Target, a putative ubiquitin from Mesangiospermae (possibly one domain of a longer protein): MMLIFIKTMESKVIPLRVKSSDTIDSVKEKIFDKEKYQVNDQRLIFSGKQLDDCQTIANYNIQEKSTIHLILRTIGD
Starting nanobody, numbered sequentially along the chain: QVQLVESGGGLVQAGGSLRLSCAASGYISSIFEMGWFRQAPGKEREGVAAMFLYDGDTLYADSVKGRFTISRDKGKNTVYLQMDSLKPEDTATYYCAALHLTDDDELAYQWGQGTQVTVSS

Backbone model:
């Protein structure tokens, strides 16, 4: 397990424990479990790239204490 | 780092149409979403339409669904807002916005200058 940080546009920081073998989809499920953001509304960004659901943490070379940006699919604010 | 240039605003009769455009330049590979906000006098700025550039997914405010269409020119860094069946309540300053990563690795909106849309009855 490694610790990563999910950062929202409002500068909220959500710590997550993940495995390097976890898929991006499973990471989105962990975020939903903690914060109730629907998986389909989540877009994750690391190193300037949007992350694909079927790829793993290892595929993107995401490491301990990495920051991943979260963009939510919303319009009304 | 990212610059937005808007055009297309103006005066139009109710029921008419306008097309806004917004051209992005600079470090455009850092942009994840482009869209349109509007602000009428005495009201808060509100989102109108957005497009996620990775897959072209679009969102619309309920008040404009079916009347407004966001699109892009795939060979260029330009998004458009086609506004049909315009109503007096659509009168506002319309702002192009781009959600991008700054040099400090933070997500932030870059804003256009705004263009006035006035819909007369």
């Amino acid at each position: 397990m490694m610790l990563i940080f999910i950062k929202t546009m409002e500068s909220k920081v959500i710590p997550l424990r993940v495995k390097s073998s976890d898929t991006i989809d499973s990471v989105k499920e962990k975020i939903f479990d903690k914060e109730k953001y629907q998986v389909n509304d989540q877009r994750l960004i690391f190193s300037g790239k949007q992350l694909d659901d079927c790829q793993t943490i290892a595929n993107y070379n995401i490491q301990e204490k990495s920051t991943i940006h979260l963009i939510l699919r919303t319009i009304g604010d | 780092q990212v610059q937005l240039v808007e055009s297309g605003g103006g005066l139009v009769q109710a029921g008419g149409s306008l097309r806004l455009s917004c051209a992005a330049s600079g470090y455009i590979s850092s942009i994840f979403e482009m869209g349109w906000f509007r602000q009428a006098p005495g009201k808060e700025r509100e989102g109108v339409a957005a497009m996620f550039l990775y897959d072209g997914d679009t969102l619309y405010a309920d008040s404009v669904k079916g009347r407004f269409t966001i699109s892009r020119d795939k060979g260029k860094n330009t998004v458009y807002l086609q506004m049909d069946s315009l109503k007096p309540e659509d009168t506002a300053t319309y702002y192009c916005a781009a959600l991008h990563l700054t040099d400090d690795d933070e997500l932030a909106y870059q804003w256009g200058q705004g263009t006035q849309v006035t819909v007369s009855s």
Nobody has measured binding here; the structures and the effects described below both come from a structure prediction model.

## Design 1: F52Y, L59I and Y109D

Three substitutions go into the starting nanobody together. In CDR2, F52 lies against the target's R43 and R73, and L59 covers R73, T74 and I75. In CDR3, Y109 rests on the target's M9.

Our calculations indicate that F52Y, L59I and Y109D together strongly disfavor complex formation with the target. The model finds no placement it trusts, so there are no new contacts to read. Y109D probably contributes by trading a large aromatic for a small acid beside apolar M9, but the three effects can't be separated. The starting nanobody remains the parent.

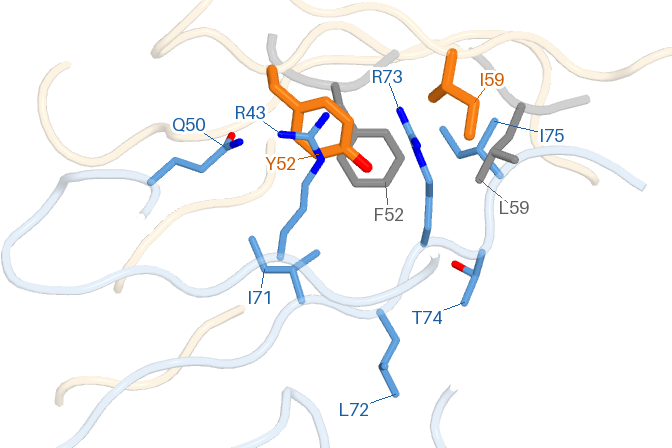
F52Y and L59I in close-up, with the old side chains gray, the new ones orange and target residues including R43, R73, T74 and I75 blue. These views use one predicted model apiece and draw its polar contacts as dashes; the discussion ignores those that don't recur across predictions.

## Design 2: F52W

This design changes position 52 alone. The parent's F52 sits in CDR2 against the target's R43 and R73.

F52W, applied to this binder, is predicted to yield a tighter binder of the target. W52 now covers the target's R43, I45, Q50 and I71 and hydrogen-bonds to Q50. Nearby, the binder's E33 gains a salt bridge with R43, while D55 loses its own to the same arginine and F32 lets go of I71. The likely reason is size: the bigger aromatic reaches more of the target, and it has a polar group that phenylalanine lacks. F52W is carried forward.

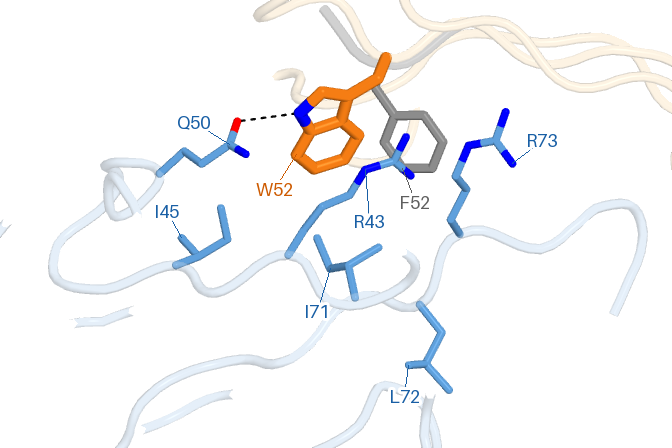
F52W in close-up, beside the target's R43, I45, Q50, I71 and R73.

## Design 3: W52T, Y54L and L107Y

Two CDR2 substitutions are joined by one in CDR3. W52 has the contacts just described. Y54 lies on the target's Q50, and L107 sits among M9, H69 and I71.

The W52T, Y54L, L107Y variant should bind the target far less tightly than the parent, by our predictions. The nanobody shifts on the target's surface. T52 reaches nothing steadily, L54 only grazes G48 and K49, and Y107 lies on I45, H69 and I71 but leaves M9. The binder's D57 also loses its salt bridges with R43 and R73, while the backbones of D104 and D105 now hydrogen-bond to K7. Threonine is too small to replace tryptophan's surface, which probably accounts for part of the loss. The parent is unchanged.

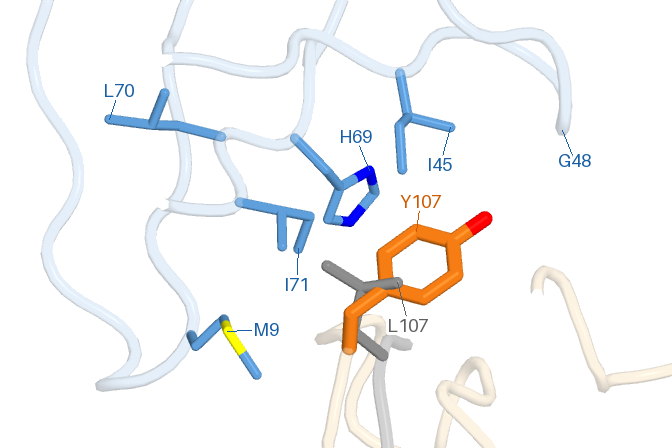
L107Y in close-up, with the target's M9, I45, H69 and I71 drawn.

## Design 4: F32W

F32, in CDR1, rests on the target's I45 and G48. Here it becomes the larger aromatic, tryptophan.

The predicted interaction between the target and the F32W variant is essentially unaffected. W32 keeps both contacts and adds K49 and I71. The extra contact brings no predicted gain, perhaps because phenylalanine already supplies the aromatic surface this spot can use. The parent keeps F32.

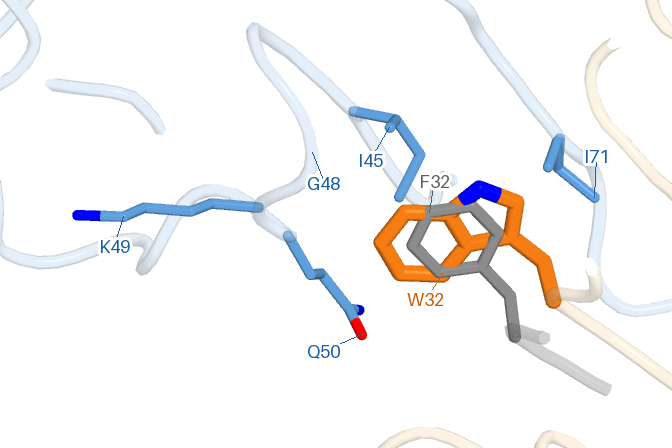
F32W in close-up, with the target's I45, G48, K49 and I71.

## Design 5: W52S

This design returns to position 52 by itself. The parent's W52 covers the target's R43, I45, Q50 and I71, with a hydrogen bond to Q50.

Our calculations indicate that W52S strongly disfavors complex formation with the target. The model no longer settles on a reliable arrangement of the two proteins. Serine is small and polar, so it likely gives up most of the surface that tryptophan lays over the target. With no other change present, the predicted loss belongs to this position. W52 stays.

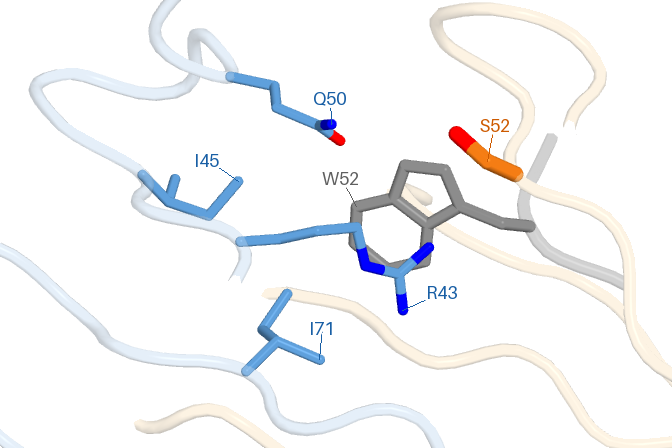
W52S in close-up, at the target's R43, I45, Q50 and I71.

## Design 6: Y109R

Y109, near the end of CDR3, lies against the target's M9. The substitution swaps its aromatic ring for a long, positively charged chain.

Y109R, applied to this binder, is predicted to yield a binder of the target about equivalent to the parent. R109 makes only light contact with M9 and D77, and the binder's E33 loses its salt bridge with R43. Arginine's charge may find some compensation near acidic D77, though the contacts are too slight to settle it. The parent keeps Y109.

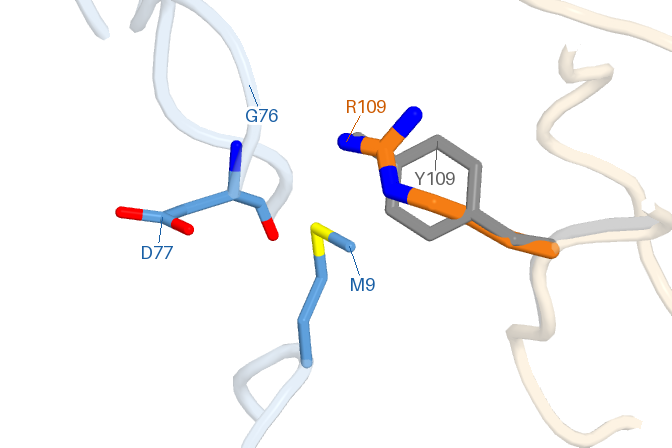
Y109R in close-up, near the target's M9, G76 and D77.

## Design 7: D105G

D105, in CDR3, bonds twice to the target's H69: once through its backbone and once through its side chain. Glycine has no side chain to offer.

The D105G variant should bind the target about as well as the parent, by our predictions. The backbone hydrogen bond to H69 survives and the side-chain one disappears. The inference is that the backbone bond matters more here than the side chain. D105 stays in the parent.

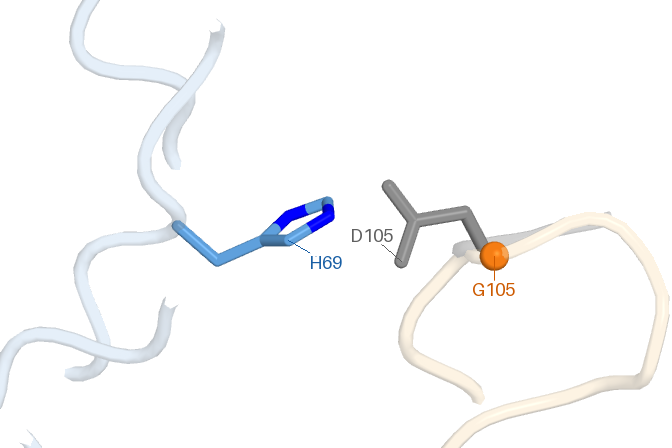
D105G in close-up, at the target's H69.

## Design 8: D57H, E106Y and Y109L

D57, in CDR2, forms salt bridges with the target's R43 and R73. In CDR3, E106 forms one with K7, and Y109 rests on M9. All three residues change.

The predicted interaction between the target and the D57H, E106Y, Y109L variant suffers badly. No trustworthy pose emerges. Two acids that face basic target residues are gone, and losing that charge pairing is a plausible cause, although the design can't say which substitution does the harm. The parent stands.

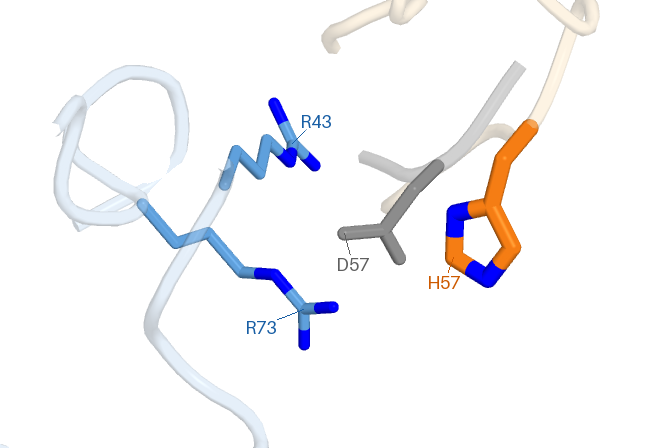
D57H in close-up, facing the target's R43 and R73.

## Design 9: Y54R

Y54, in CDR2, lies on the target's Q50, close to the acidic D52. The substitution puts a positive charge there.

Our calculations indicate that Y54R favors complex formation with the target. R54 still covers Q50 and now forms a salt bridge with D52. Around it, the binder's D57 also comes to rest on R73, while W52 loses I45 and L59 loses I75. Pairing opposite charges is the likely source of the gain. Y54R joins F52W in the parent.

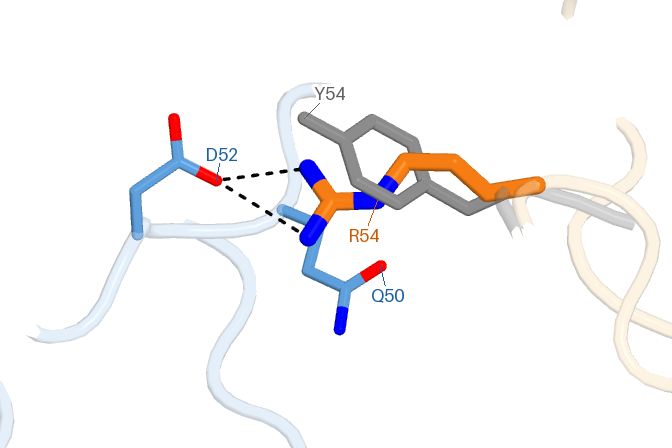
Y54R in close-up, with the target's Q50 and D52.

## Design 10: E33A, L99F and D105L

One CDR1 and two CDR3 positions change. E33 only skims the target's R43 in this parent, L99 sits on M9 and I71, and D105 keeps its two hydrogen bonds to H69.

E33A, L99F and D105L, applied together, are predicted to yield a far looser binder of the target. The model can't place the variant with confidence. A bulkier ring at 99 may fit poorly between M9 and I71, but nothing here isolates it from the other two. The parent is unchanged.

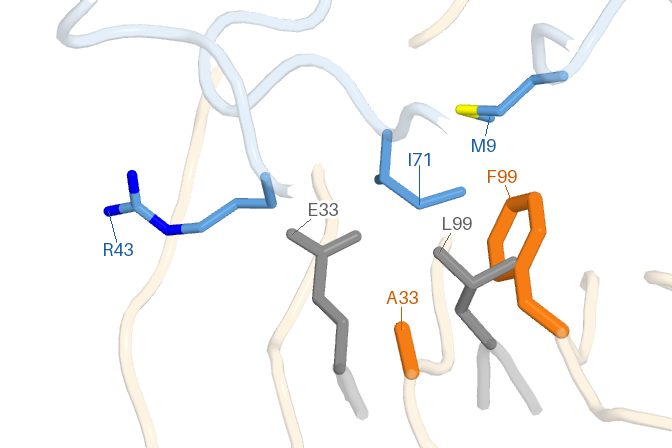
L99F and E33A in close-up, with the target's M9, R43 and I71.

## Design 11: L99I, E106Q and A108S

All three substitutions fall in CDR3. L99 rests on the target's M9 and I71, E106 forms a salt bridge with K7, and A108 has no steady contact.

The L99I, E106Q, A108S variant should bind the target more tightly than the parent, by our predictions. I99 keeps both of L99's contacts, Q106 holds K7 by a hydrogen bond instead of a salt bridge, and S108 brushes M9. Elsewhere the binder's F32 regains I71, W52 regains I45 and L59 regains I75, while D57 no longer lies on R73 but keeps its salt bridges. These recovered contacts may explain the gain, whose shares remain unassigned. All three substitutions are carried forward.

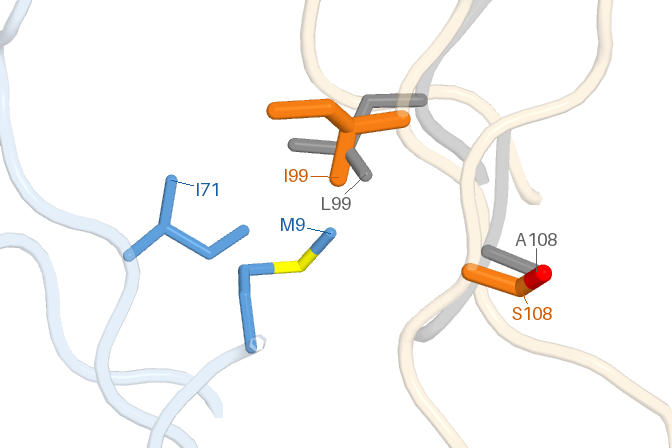
L99I and A108S in close-up, beside the target's M9 and I71.

## Design 12: D57Y

D57 in CDR2 pairs with two target arginines, R43 and R73. This design tests it alone, replacing the acid with an aromatic.

The predicted interaction between the target and the D57Y variant suffers. Y57 lies on R73 but can't form either salt bridge. The binder's E33 also loses its bridge to R43, T58 its backbone hydrogen bond to R73, and L101 its contact with H69. Loss of negative charge beside two arginines is the likely reason. D57 stays.

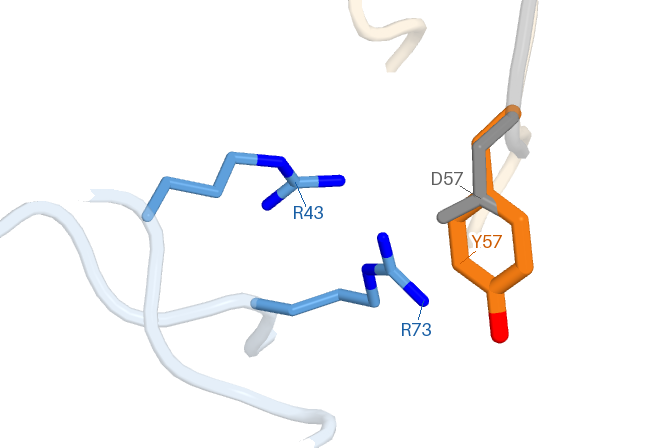
D57Y in close-up, at the target's R43 and R73.

## Design 13: S108V

S108, in CDR3, just brushes the target's M9. Valine is a little larger and apolar.

Our calculations indicate that S108V is about neutral toward complex formation with the target. V108 touches M9 as lightly as serine does, which suggests that the position sits too far out for polarity to matter much. The parent keeps S108.

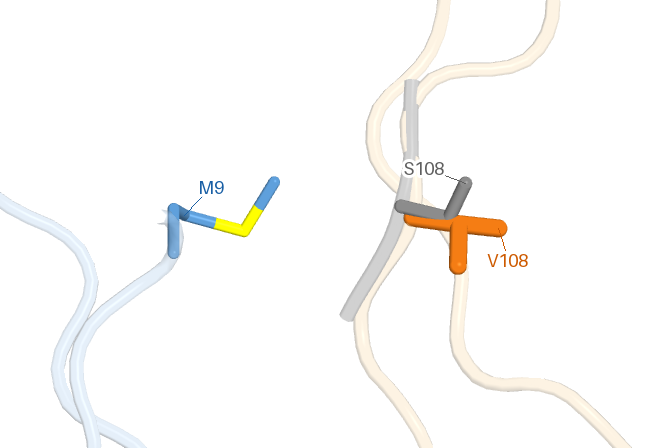
S108V in close-up, near the target's M9.

## Design 14: L59I

L59, in CDR2, covers the target's R73, T74 and I75. Isoleucine has the same size and a different shape.

L59I, applied to this binder, is predicted to yield a binder of the target about equivalent to the parent. I59 keeps all three contacts, though the side-chain hydrogen bond from the binder's D105 to H69 is lost. Similar apolar bulk probably serves equally well. L59 is retained.

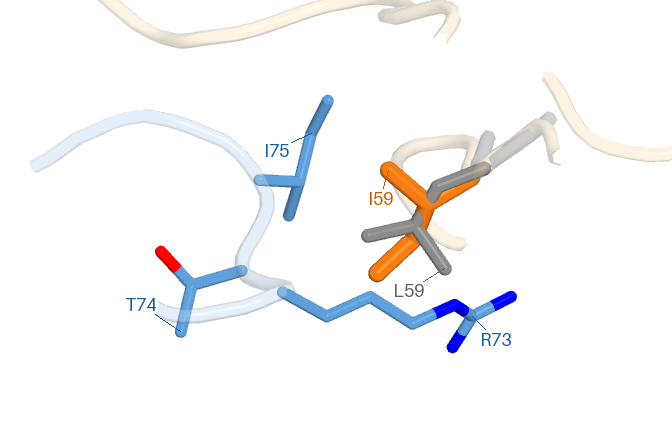
L59I in close-up, with the target's R73, T74 and I75.

## Design 15: D57A, Q106V and L107Y

D57 bridges to the target's R43 and R73, Q106 hydrogen-bonds to K7, and L107 sits among M9, H69 and I71. All three change at once.

The D57A, Q106V, L107Y variant should bind the target far less tightly than the parent, by our predictions. The model offers no dependable pose. D57A and Q106V both remove polar groups that face basic target residues, a likely part of the loss, but the shares are unknown. The parent stands.

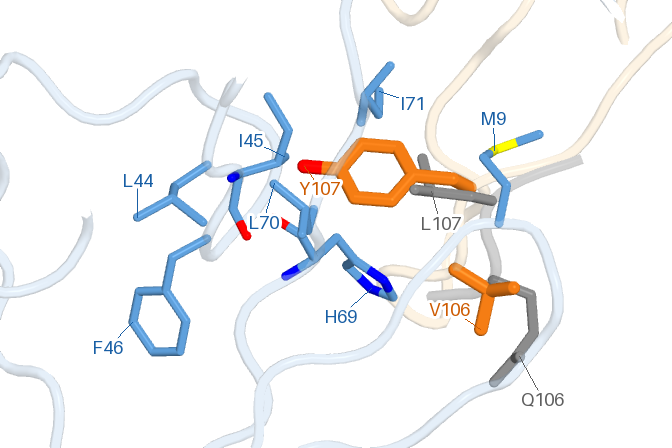
L107Y and Q106V, laid onto the earlier design's pose, with target residues including M9, H69 and I71.

## Design 16: S108T

Position 108 changes alone again. S108 lightly touches the target's M9, and threonine adds a little bulk while staying polar.

The predicted interaction between the target and the S108T variant is essentially unaffected. T108 makes the same light contact with M9, so modest changes in size seem to count for little here. S108 stays.

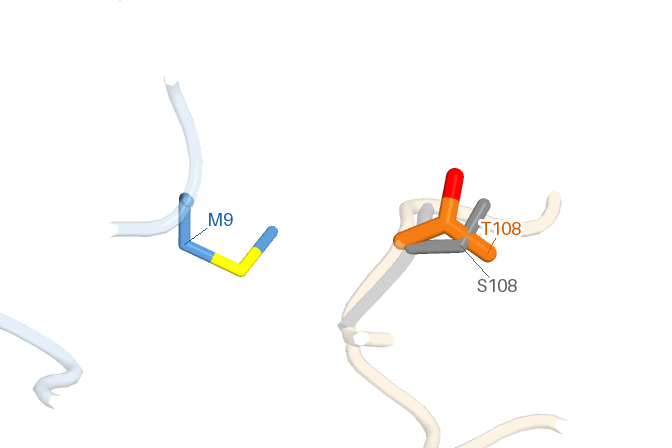
S108T in close-up, near the target's M9.

## Design 17: E33L, L107F and S108I

E33 forms a salt bridge with the target's R43, L107 sits among M9, H69 and I71, and S108 grazes M9. Each takes an apolar replacement.

Our calculations indicate that E33L, L107F and S108I together strongly disfavor complex formation with the target. Confidence in the pose collapses. The larger ring of L107F may not suit the space that leucine fills, but the combination leaves that open. The parent is unchanged.

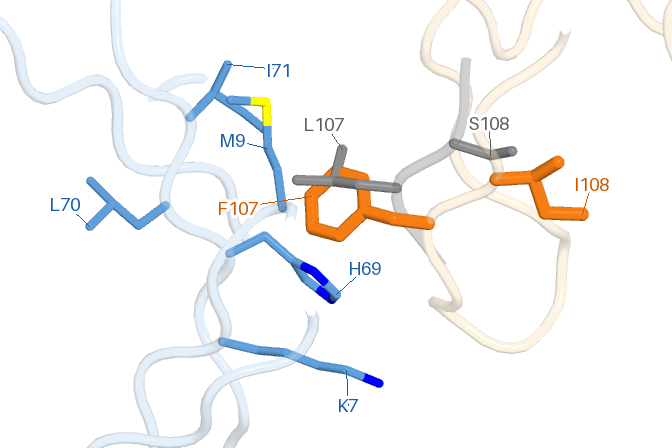
L107F and S108I in close-up, with the target's K7, M9, H69 and I71.

## Design 18: D57E, L107I and Y109E

D57 holds the target's R43 and R73, L107 touches M9, H69 and I71, and Y109 lies on M9. D57E keeps the negative charge on a longer side chain, L107I keeps the apolar bulk, and Y109E replaces an aromatic with an acid.

D57E, L107I and Y109E, applied together, are predicted to yield a far looser binder of the target. The model reaches no firm pose. Y109E puts a charge where an aromatic met apolar M9, which may hurt, but the contacts don't show which substitution is responsible. The parent stays.

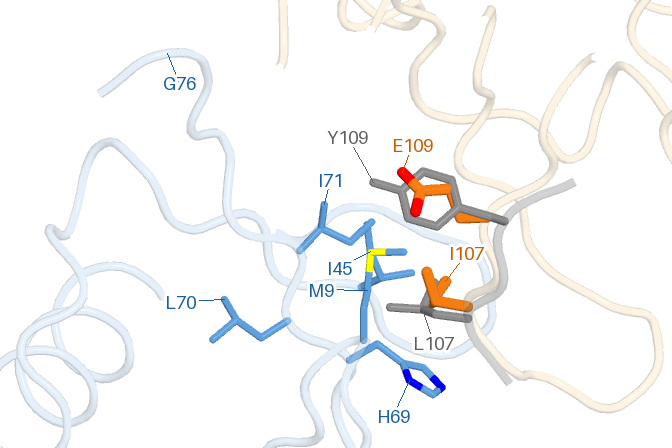
L107I and Y109E in close-up, with target residues including M9, H69, I71 and G76.

## Design 19: I99L

I99, in CDR3, rests on the target's M9 and I71. This design restores leucine there and leaves Q106 and S108 in place.

The I99L variant should bind the target less tightly than the parent, by our predictions. L99 keeps both contacts, but the binder's F32 loses I71, W52 loses I45, and L101 trades H69 for G48. The two side chains are equal in size, so shape is the probable difference, felt mostly through neighboring residues. I99 stays.

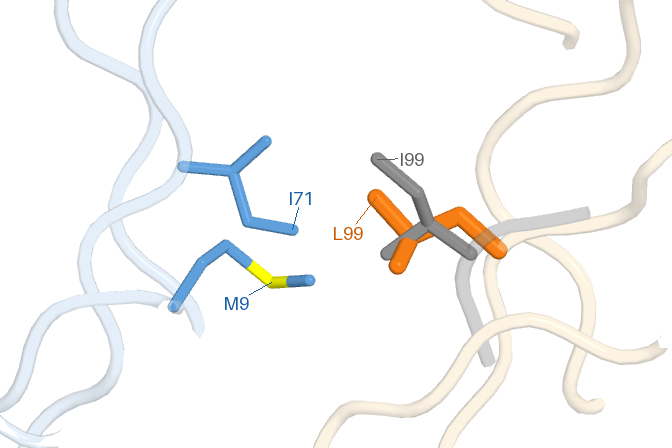
I99L in close-up, at the target's M9 and I71.

## The best design

The best design overall is Design 11, which carries F52W, Y54R, L99I, E106Q and A108S. It is predicted to bind far better than the starting nanobody, with a confident modelled interface.

Final nanobody: QVQLVESGGGLVQAGGSLRLSCAASGYISSIFEMGWFRQAPGKEREGVAAMWLRDGDTLYADSVKGRFTISRDKGKNTVYLQMDSLKPEDTATYYCAAIHLTDDDQLSYQWGQGTQVTVSS

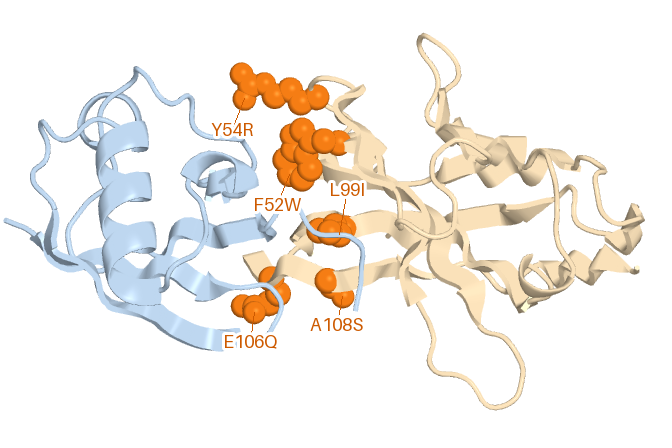
The whole final complex, with the target pale blue, the binder pale orange and the side chains that differ from the start shown as orange spheres.

## What this target wants from a binder

The predictions favor a broad aromatic at 52, over the target's R43, I45, Q50 and I71. Tryptophan improves on phenylalanine there, and serine alone is enough to ruin the predicted complex. At 54, arginine suits the target's Q50 and acidic D52.

Position 57 should stay aspartate, facing R43 and R73. Tyrosine alone weakens the prediction; histidine, alanine and glutamate appear only in failed combinations, so even the value of keeping the charge on a longer chain is unsettled.

At 99, the predictions favor isoleucine over leucine against M9 and I71. Leucine at 107 fills an apolar spot beside M9, H69 and I71. Tyrosine, phenylalanine and isoleucine there all occur in failed designs, but never alone, so caution is advised rather than proven. Glutamine at 106 can hold K7, although its own share of the gain is unknown.

Other positions are more forgiving. F32 tolerates tryptophan, L59 tolerates isoleucine, D105 tolerates glycine while its backbone still bonds to H69, and 108 accepts serine, threonine or valine. Y109 tolerates arginine, while aspartate, glutamate and leucine there are seen only in failed combinations. E33's salt bridge with R43 looks helpful but not essential, since Y109R loses it at no predicted cost.

The main things to avoid are small residues at 52 and the loss of the acid at 57. Stacking several substitutions at contact positions is also risky: most such designs here lose their predicted pose, and they don't reveal which change was to blame.